# Mutations in a nanobody designed against a secreted protein

Target, a secreted protein (possibly a single domain of it): MGNTLKRLSVTSVATVAIFAAATVTNASAASGGASCSTNGATGSMTFTNWSDNYVDISGWVKDTAADGHHVAIQFISSSGGGGIENLVHWPWRHEYGGNGSTLSFTTHASTSDNSLRYAGVHVAVWEGDKIVGNLYCSDWA

Starting nanobody, numbered sequentially along the chain: QLQLVESGGGLVQAGGSMRLSCAASRNISSYLMGWHRQAPGKQRELVAKIYLDWTYYADSVKGRFTISRDNTKNTVYLQMNSLKVEDTAVYYCAAVEYGGRFNYWGQGTQVTVSS

Predicted structure:
Amino acid sequence: MGNTLKRLSVTSVATVAIFAAATVTNASAASGGASCSTNGATGSMTFTNWSDNYVDISGWVKDTAADGHHVAIQFISSSGGGGIENLVHWPWRHEYGGNGSTLSFTTHASTSDNSLRYAGVHVAVWEGDKIVGNLYCSDWA
Amino acid sequence: QLQLVESGGGLVQAGGSMRLSCAASRNISSYLMGWHRQAPGKQRELVAKIYLDWTYYADSVKGRFTISRDNTKNTVYLQMNSLKVEDTAVYYCAAVEYGGRFNYWGQGTQVTVSS
Repeated sequence: MGNTLKRLSVTSVATVAIFAAATVTNASAASGGASCSTNGATGSMTFTNWSDNYVDISGWVKDTAADGHHVAIQFISSSGGGGIENLVHWPWRHEYGGNGSTLSFTTHASTSDNSLRYAGVHVAVWEGDKIVGNLYCSDWA
Repeated sequence: QLQLVESGGGLVQAGGSMRLSCAASRNISSYLMGWHRQAPGKQRELVAKIYLDWTYYADSVKGRFTISRDNTKNTVYLQMNSLKVEDTAVYYCAAVEYGGRFNYWGQGTQVTVSS
């Protein structure tokens, strides 16, 4: 499951200031986070021990509407390039408890093709087995 | 098991247009969907893919082909305009449930572009 700009030390200081003070480094390891909200769902993931081929993930998704739908969050990752060119499509994690309910989890992802170089999230509102309309959002760490 | 069936292929003259369809056996709104093609004697190559509102096109088809989806019909489309003889291939619909690789494949539909 899994990435982005994982090794903050090579970027310009202005670009990485947000995370520099909180980084716990092993050699080449990084940290980051992504979060987004749409009408009816909000969610977030925190990435630690993050490299091109490994990441520890702590995340949550919350149902924010009394609309009879449920919510889900998806880890997304990429080896590079914009959009979905090198996207790795990870499983969605669903929360069915209704308005105000939150799913929290910890997990990790491992790869061998540098596909965790960029890491992010999708958050979406679901009905049954489908995503409702345009009720989704994304963010990259 | 997700099943994919392509249709809409056939013979078309260079410069013409054609629309391929891929009918899925279940809702595909959460799948990454794509079109690949395989010309005679060549390896299968990615043509286009779509996930939510994100799209990708191979350089050889950018500006000429458009991928789209209708989630209420469980269908993915490939609109092909300004067709060239080198677009001649079997076109395959494919889907990723998860991972970096397409896990589900249709049987393919032949597209032949004549000059």

All structures are predicted, and every binding outcome is computed from the modelled interface rather than measured.

## 1. Y56K

Y56K replaces a CDR2 tyrosine that rests against target loop residue E85. The mutation is predicted to be neutral, and the parent sequence stays. K56 forms a salt bridge with E85, which may compensate for the lost ring contact.

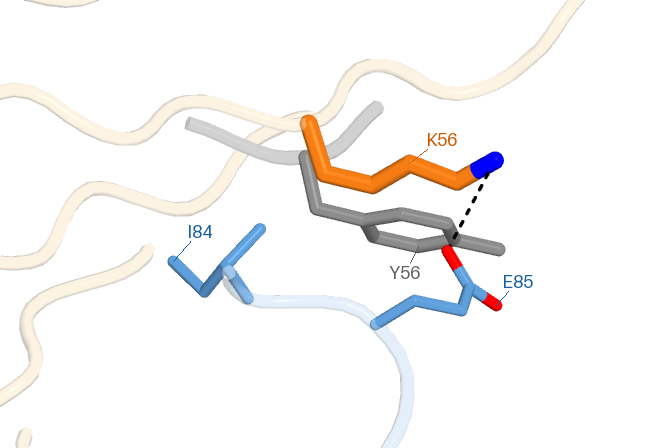
Y56K beside target I84 and E85, with the old side chain gray, the new one orange and target residues blue. In every panel, a dashed line is a polar contact in that particular model; the text counts only contacts that most of the models share.

## 2. S29D+G99Y

S29 in CDR1 hydrogen-bonds to the backbone of target I131, and G99 in CDR3 pairs its backbone with that of target H89. S29D+G99Y ranks better and becomes the parent sequence.

Both bonds persist, while D29 adds contact with I131 and Y99 lies against target W90 and P91. Elsewhere, binder L32 replaces S30 in a backbone bond to H89, and binder Y56 gains a hydrogen bond to target E85. Covering the tryptophan and proline with a ring plausibly helps, although neither mutation is tested alone.

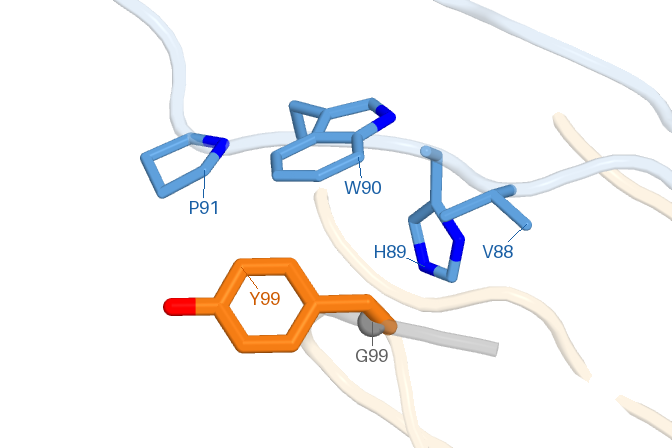
G99Y with target V88, H89, W90 and P91.

## 3. Y56H

Binder Y56 now touches target I84 and hydrogen-bonds to E85. Y56H is predicted to weaken binding. Histidine still touches E85 but loses the bond and the I84 contact. Since lysine is tolerated, this position may need enough reach for a polar interaction with E85.

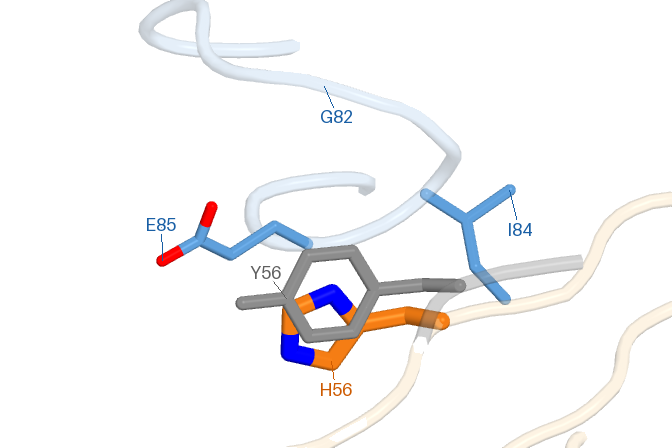
Y56H with target G82, I84 and E85.

## 4. Y98G

Y98G removes a CDR3 ring that lies against target W90 and P91. The candidate is predicted to be strongly deleterious. G98 gains a backbone bond to target H89, but the ring contacts disappear and binder E97 and Y99 lose their own backbone bonds to H89. Glycine may leave the loop too flexible to hold that arrangement.

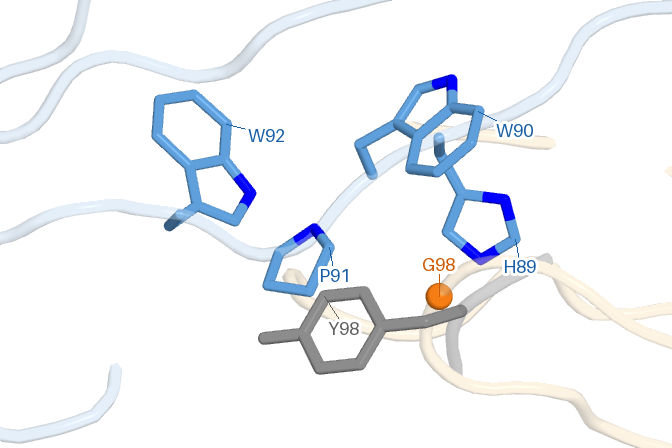
Y98G with target H89, W90, P91 and W92.

## 5. S30G+E97N

S30 in CDR1 grazes target H89 and W126, while E97 in CDR3 bonds to H89 through its backbone. S30G+E97N underperforms in silico. N97 keeps the bond, and G30 retains only a faint contact with H89. These small differences do not clearly explain the result.

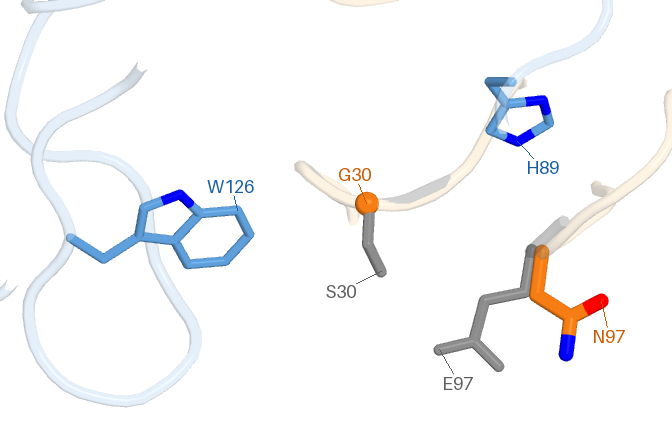
S30G+E97N with target H89 and W126.

## 6. N27T

N27T alters a CDR1 residue lying against target loop residues D129 and K130. It is predicted to be tolerated, without a gain, and is not carried forward. T27 adds a hydrogen bond to D129 and binder D29 forms a salt bridge with K130, but binder D29 and L52 lose packing against target I131. The changes may cancel out.

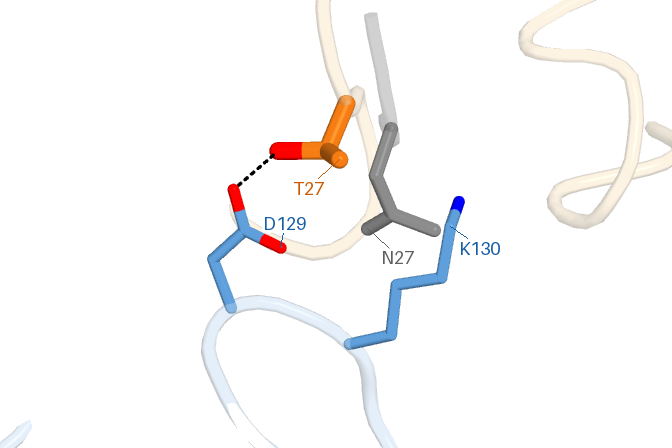
N27T with target D129 and K130.

## 7. K49M+W54Y+T55W

All three mutations fall in CDR2. Binder K49 bonds to the backbone of target I84 and E85, and binder T55 skims I84. Binder W54 nestles among target I76, I84, L87, H122, S138 and W140. The candidate ranks worse.

M49 stays in contact but cannot make lysine's side-chain bonds, and W55 remains peripheral. Y54 hydrogen-bonds to H122 but touches only that residue and I84. Either the lost backbone bonds or the reduced nonpolar coverage could be responsible.

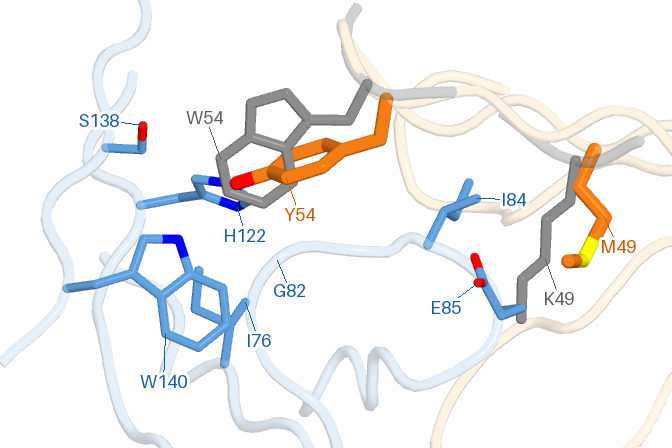
K49M+W54Y with target residues including I76, I84, E85 and H122.

## 8. L32E

L32 in CDR1 touches target H89 and bonds to it through the backbone. L32E is predicted to be severely damaging. E32 still contacts and hydrogen-bonds to H89, but binder V96 loses its backbone bond there, and binder Y51 and L52 lose packing against target Q74 and I131, respectively. A charge in this part of the interface is probably costly to bury and may disturb its neighbors.

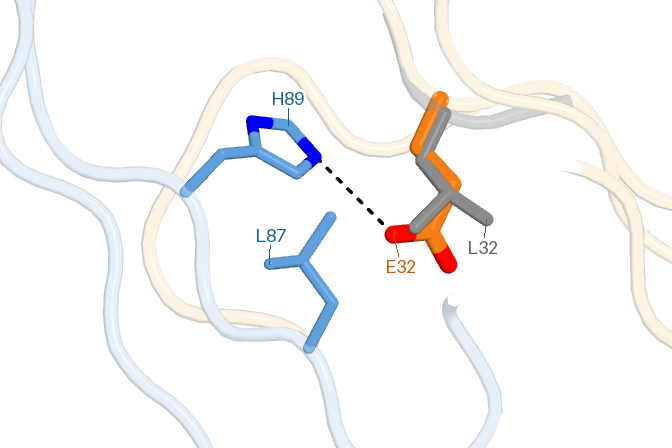
L32E with target L87 and H89.

## 9. D53Y

D53Y enlarges a CDR2 residue that sits against target strand residue Y136. The candidate ranks far worse. Y53 keeps that contact and adds a hydrogen bond to target S138, yet binder N27 loses target K130 and binder D29 loses target I131. The larger ring may shift the nanobody enough to loosen CDR1, outweighing the local gain.

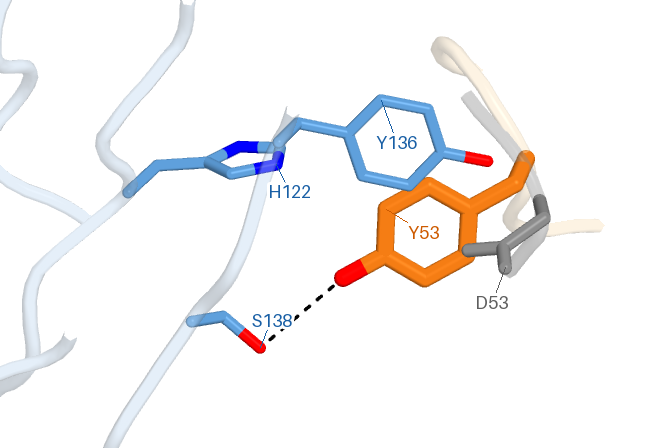
D53Y with target H122, Y136 and S138.

## 10. D29S+L32R+Y99G

This candidate combines two reversions with an arginine at position 32. In the parent sequence, D29 engages target I131, L32 touches target H89, and Y99 covers target W90 and P91. The combination is predicted to weaken binding greatly.

S29 and G99 keep their hydrogen bonds but give up the packing. R32 bonds to H89 and the backbone of target L87, while binder Y51 and L52 lose contacts, much as with L32E. Position 32 may dislike either charge, although the reversions confound that reading.

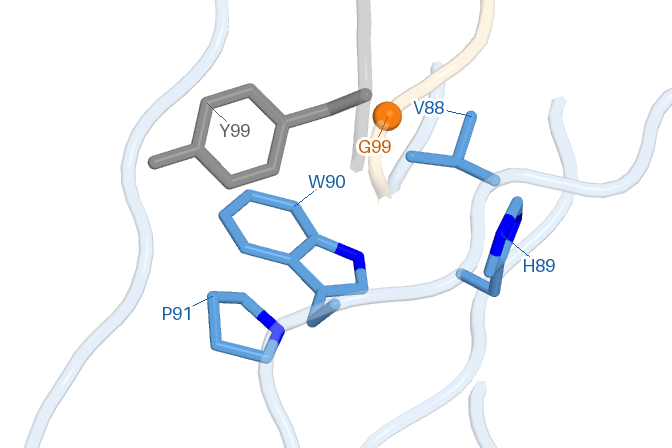
Y99G with target V88, H89, W90 and P91.

## 11. I50W+W54H

In CDR2, I50 only brushes target I84, whereas W54 spans the patch around target I76, I84, L87 and H122. I50W+W54H is predicted to be deleterious. W50 makes no lasting contact, and H54 bonds to H122 but loses target I76, S138 and W140. Binder K49 also loses much of its hold on the target. As with W54Y, a smaller ring may cover the patch poorly, though its effect is not isolated.

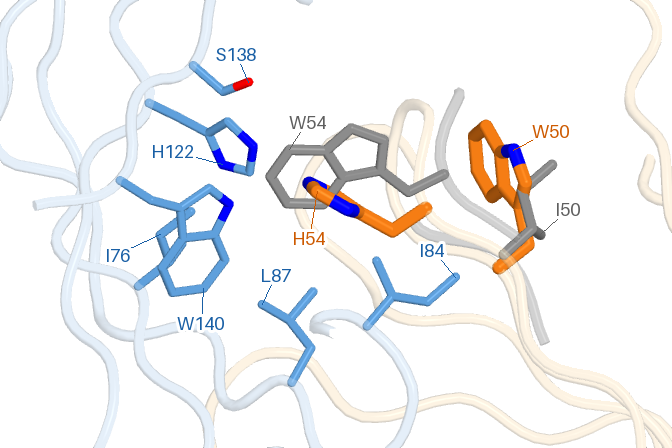
I50W+W54H with target residues including I76, I84, L87 and H122.

## 12. L52F+Y98Q+R101Y

L52 in CDR2 touches target H122, I131 and Y136. In CDR3, Y98 meets target W90 and P91, while R101 has no consistent partner. The triple mutation outperforms the parent sequence in silico and replaces it.

F52 keeps leucine's contacts and also reaches target W92, which loses its hydrogen bond with binder Y51. Q98 retains P91, and Y101 makes no stable contact. Phenylalanine plausibly suits these largely aromatic surroundings, but no single mutation can be credited. Position 98 evidently can do without a ring in this combination.

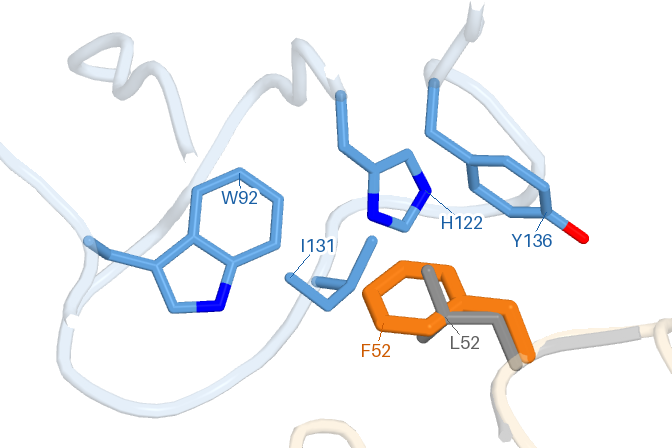
L52F with target W92, H122, I131 and Y136.

## 13. D53N

D53N removes the charge from a CDR2 residue that now both touches and hydrogen-bonds to target Y136. The change is predicted to be neutral and is not retained. N53 keeps the contact without the bond. Taken with D53Y, this suggests that size matters more here than charge.

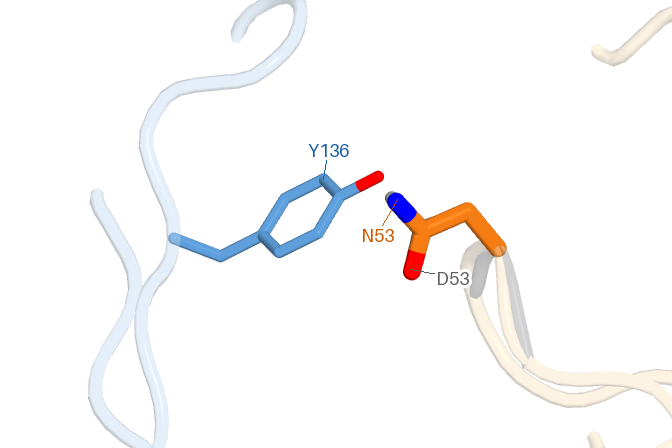
D53N with target Y136.

## 14. K49G

K49G deletes the CDR2 side chain that lies along target I84 and E85 and bonds to their backbone. It is predicted to be damaging. G49 hardly reaches I84, and binder Y56 loses its bond to E85. Lysine probably secures this target loop by donating hydrogen bonds to its carbonyls, a role that neither glycine nor methionine can fill.

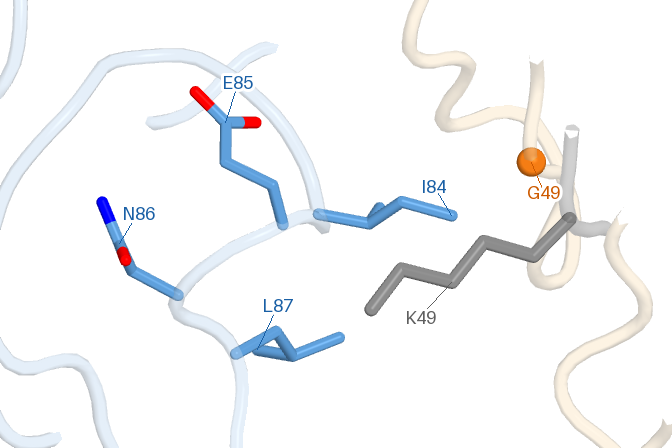
K49G with target I84, E85, N86 and L87.

## 15. N27A+E97N

N27 in CDR1 contacts target D129 and K130, and the backbone of E97 in CDR3 bonds to target H89. N27A+E97N underperforms by a wide margin in silico.

A27 loses K130, which forms a salt bridge with binder D29. N97 keeps its bond, but binder Y99 loses its backbone pairing with H89, and binder Y56 its bond to target E85. Both candidates containing E97N rank worse, which casts suspicion on that mutation without isolating it.

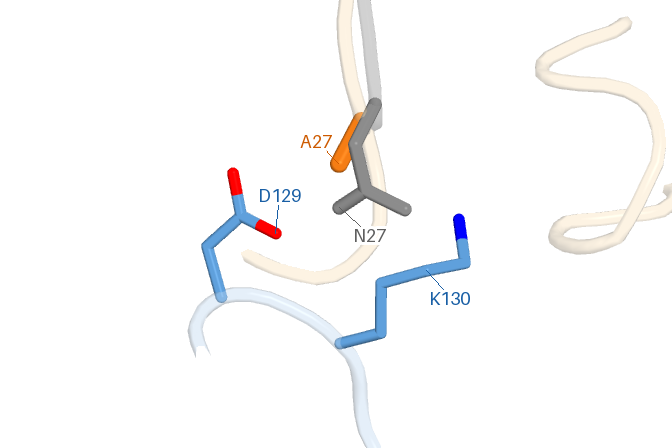
N27A with target D129 and K130.

## 16. N27R+W54Y+T55M

These mutations affect the CDR1 contact with target D129 and K130, the CDR2 tryptophan on the patch around target I76 and L87, and the marginal contact of binder T55 with target I84. The candidate ranks far worse.

R27 places a positive charge near K130, and M55 remains marginal. Y54 touches target G83 and I84 and bonds to target W140, leaving I76, L87, H122 and S138. Charge repulsion and lost packing may both contribute.

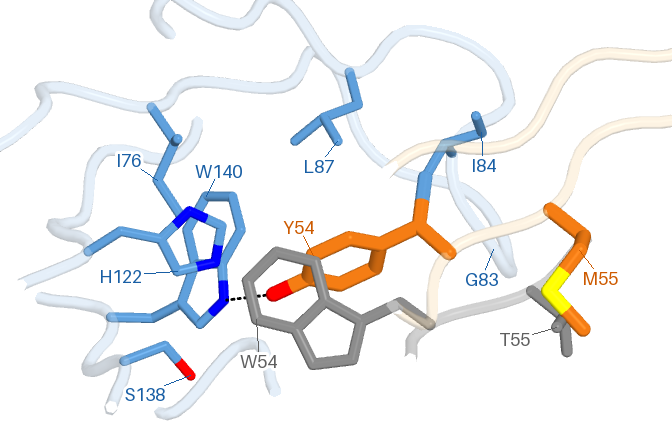
W54Y+T55M with target residues including I76, G83, I84, L87 and W140.

## 17. D29A+V96L+E97H

D29 in CDR1 bonds to the backbone of target I131. In CDR3, V96 and E97 make backbone bonds to target H89, which V96 also leans against. The candidate is predicted to be highly deleterious.

A29 touches I131 without the bond, while L96 and H97 preserve their predecessors' contacts. Binder N27 loses target D129, and binder Y56 its bond to target E85. A looser CDR1 is one possible cause, but the CDR3 mutations cannot be excluded.

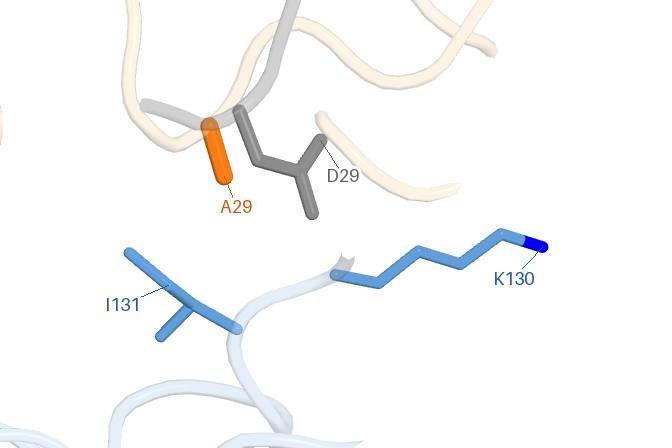
D29A with target K130 and I131.

## 18. V96S

V96S puts a hydroxyl at the CDR3 position where valine touches target H89 and makes a backbone bond to it. The mutation is predicted to strengthen binding and is kept.

S96 retains the backbone bond and adds a side-chain bond to H89. Binder Q98 and G100 also gain backbone bonds to H89, although Q98 leaves target P91. A small polar residue probably lets CDR3 settle more closely around the histidine.

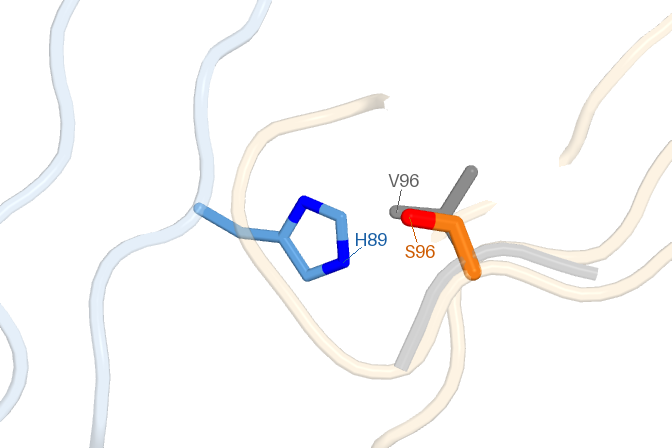
V96S with target H89.

## Final design

The best design is candidate 18, which carries S29D+L52F+V96S+Y98Q+G99Y+R101Y. It ranks far better than the starting nanobody, and its interface is predicted with confidence.

Final sequence: QLQLVESGGGLVQAGGSMRLSCAASRNIDSYLMGWHRQAPGKQRELVAKIYFDWTYYADSVKGRFTISRDNTKNTVYLQMNSLKVEDTAVYYCAASEQYGYFNYWGQGTQVTVSS

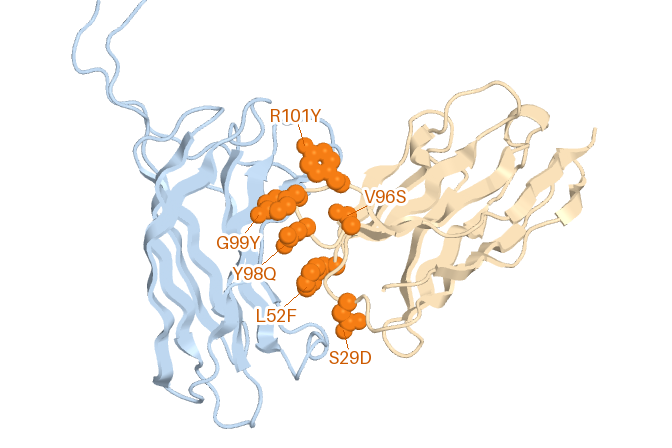
The final complex, with the target pale blue, the binder pale orange and side chains that differ from the start as orange spheres.

## What the predictions favor

The predictions favor a CDR3 that gathers around target H89, with backbone hydrogen bonds from binder positions 96 to 100. Serine at 96 is the only improvement shown by a single mutation. Tyrosine at 99, covering target V88, W90 and P91, is supported only in combination, as is glutamine at 98. Nearby in CDR1, leucine at 32 is preferred to the charged residues tried.

In CDR2, the favored residues are lysine at 49 to bond with the backbone of target I84 and E85, a compact residue at 53, and a side chain at 56 that reaches E85 for a polar interaction. Combined mutations also point to phenylalanine at 52 among the target's aromatic residues and tryptophan at 54 across target I76, I84 and L87. Binder Y51 contacts target Q74, L87, H89 and H122 but is never varied. Along the target loop from D129 to I131, the models favor asparagine or threonine at binder position 27 and a hydrogen-bonding residue such as aspartate at 29.

The predictions argue against glycine at binder positions 49 and 98, glutamate at 32, tyrosine at 53 and histidine at 56. With less certainty, they disfavor smaller rings at 54, arginine at 27 or 32, and replacement of E97. An added hydrogen bond is not expected to help when it costs established packing or backbone bonds elsewhere.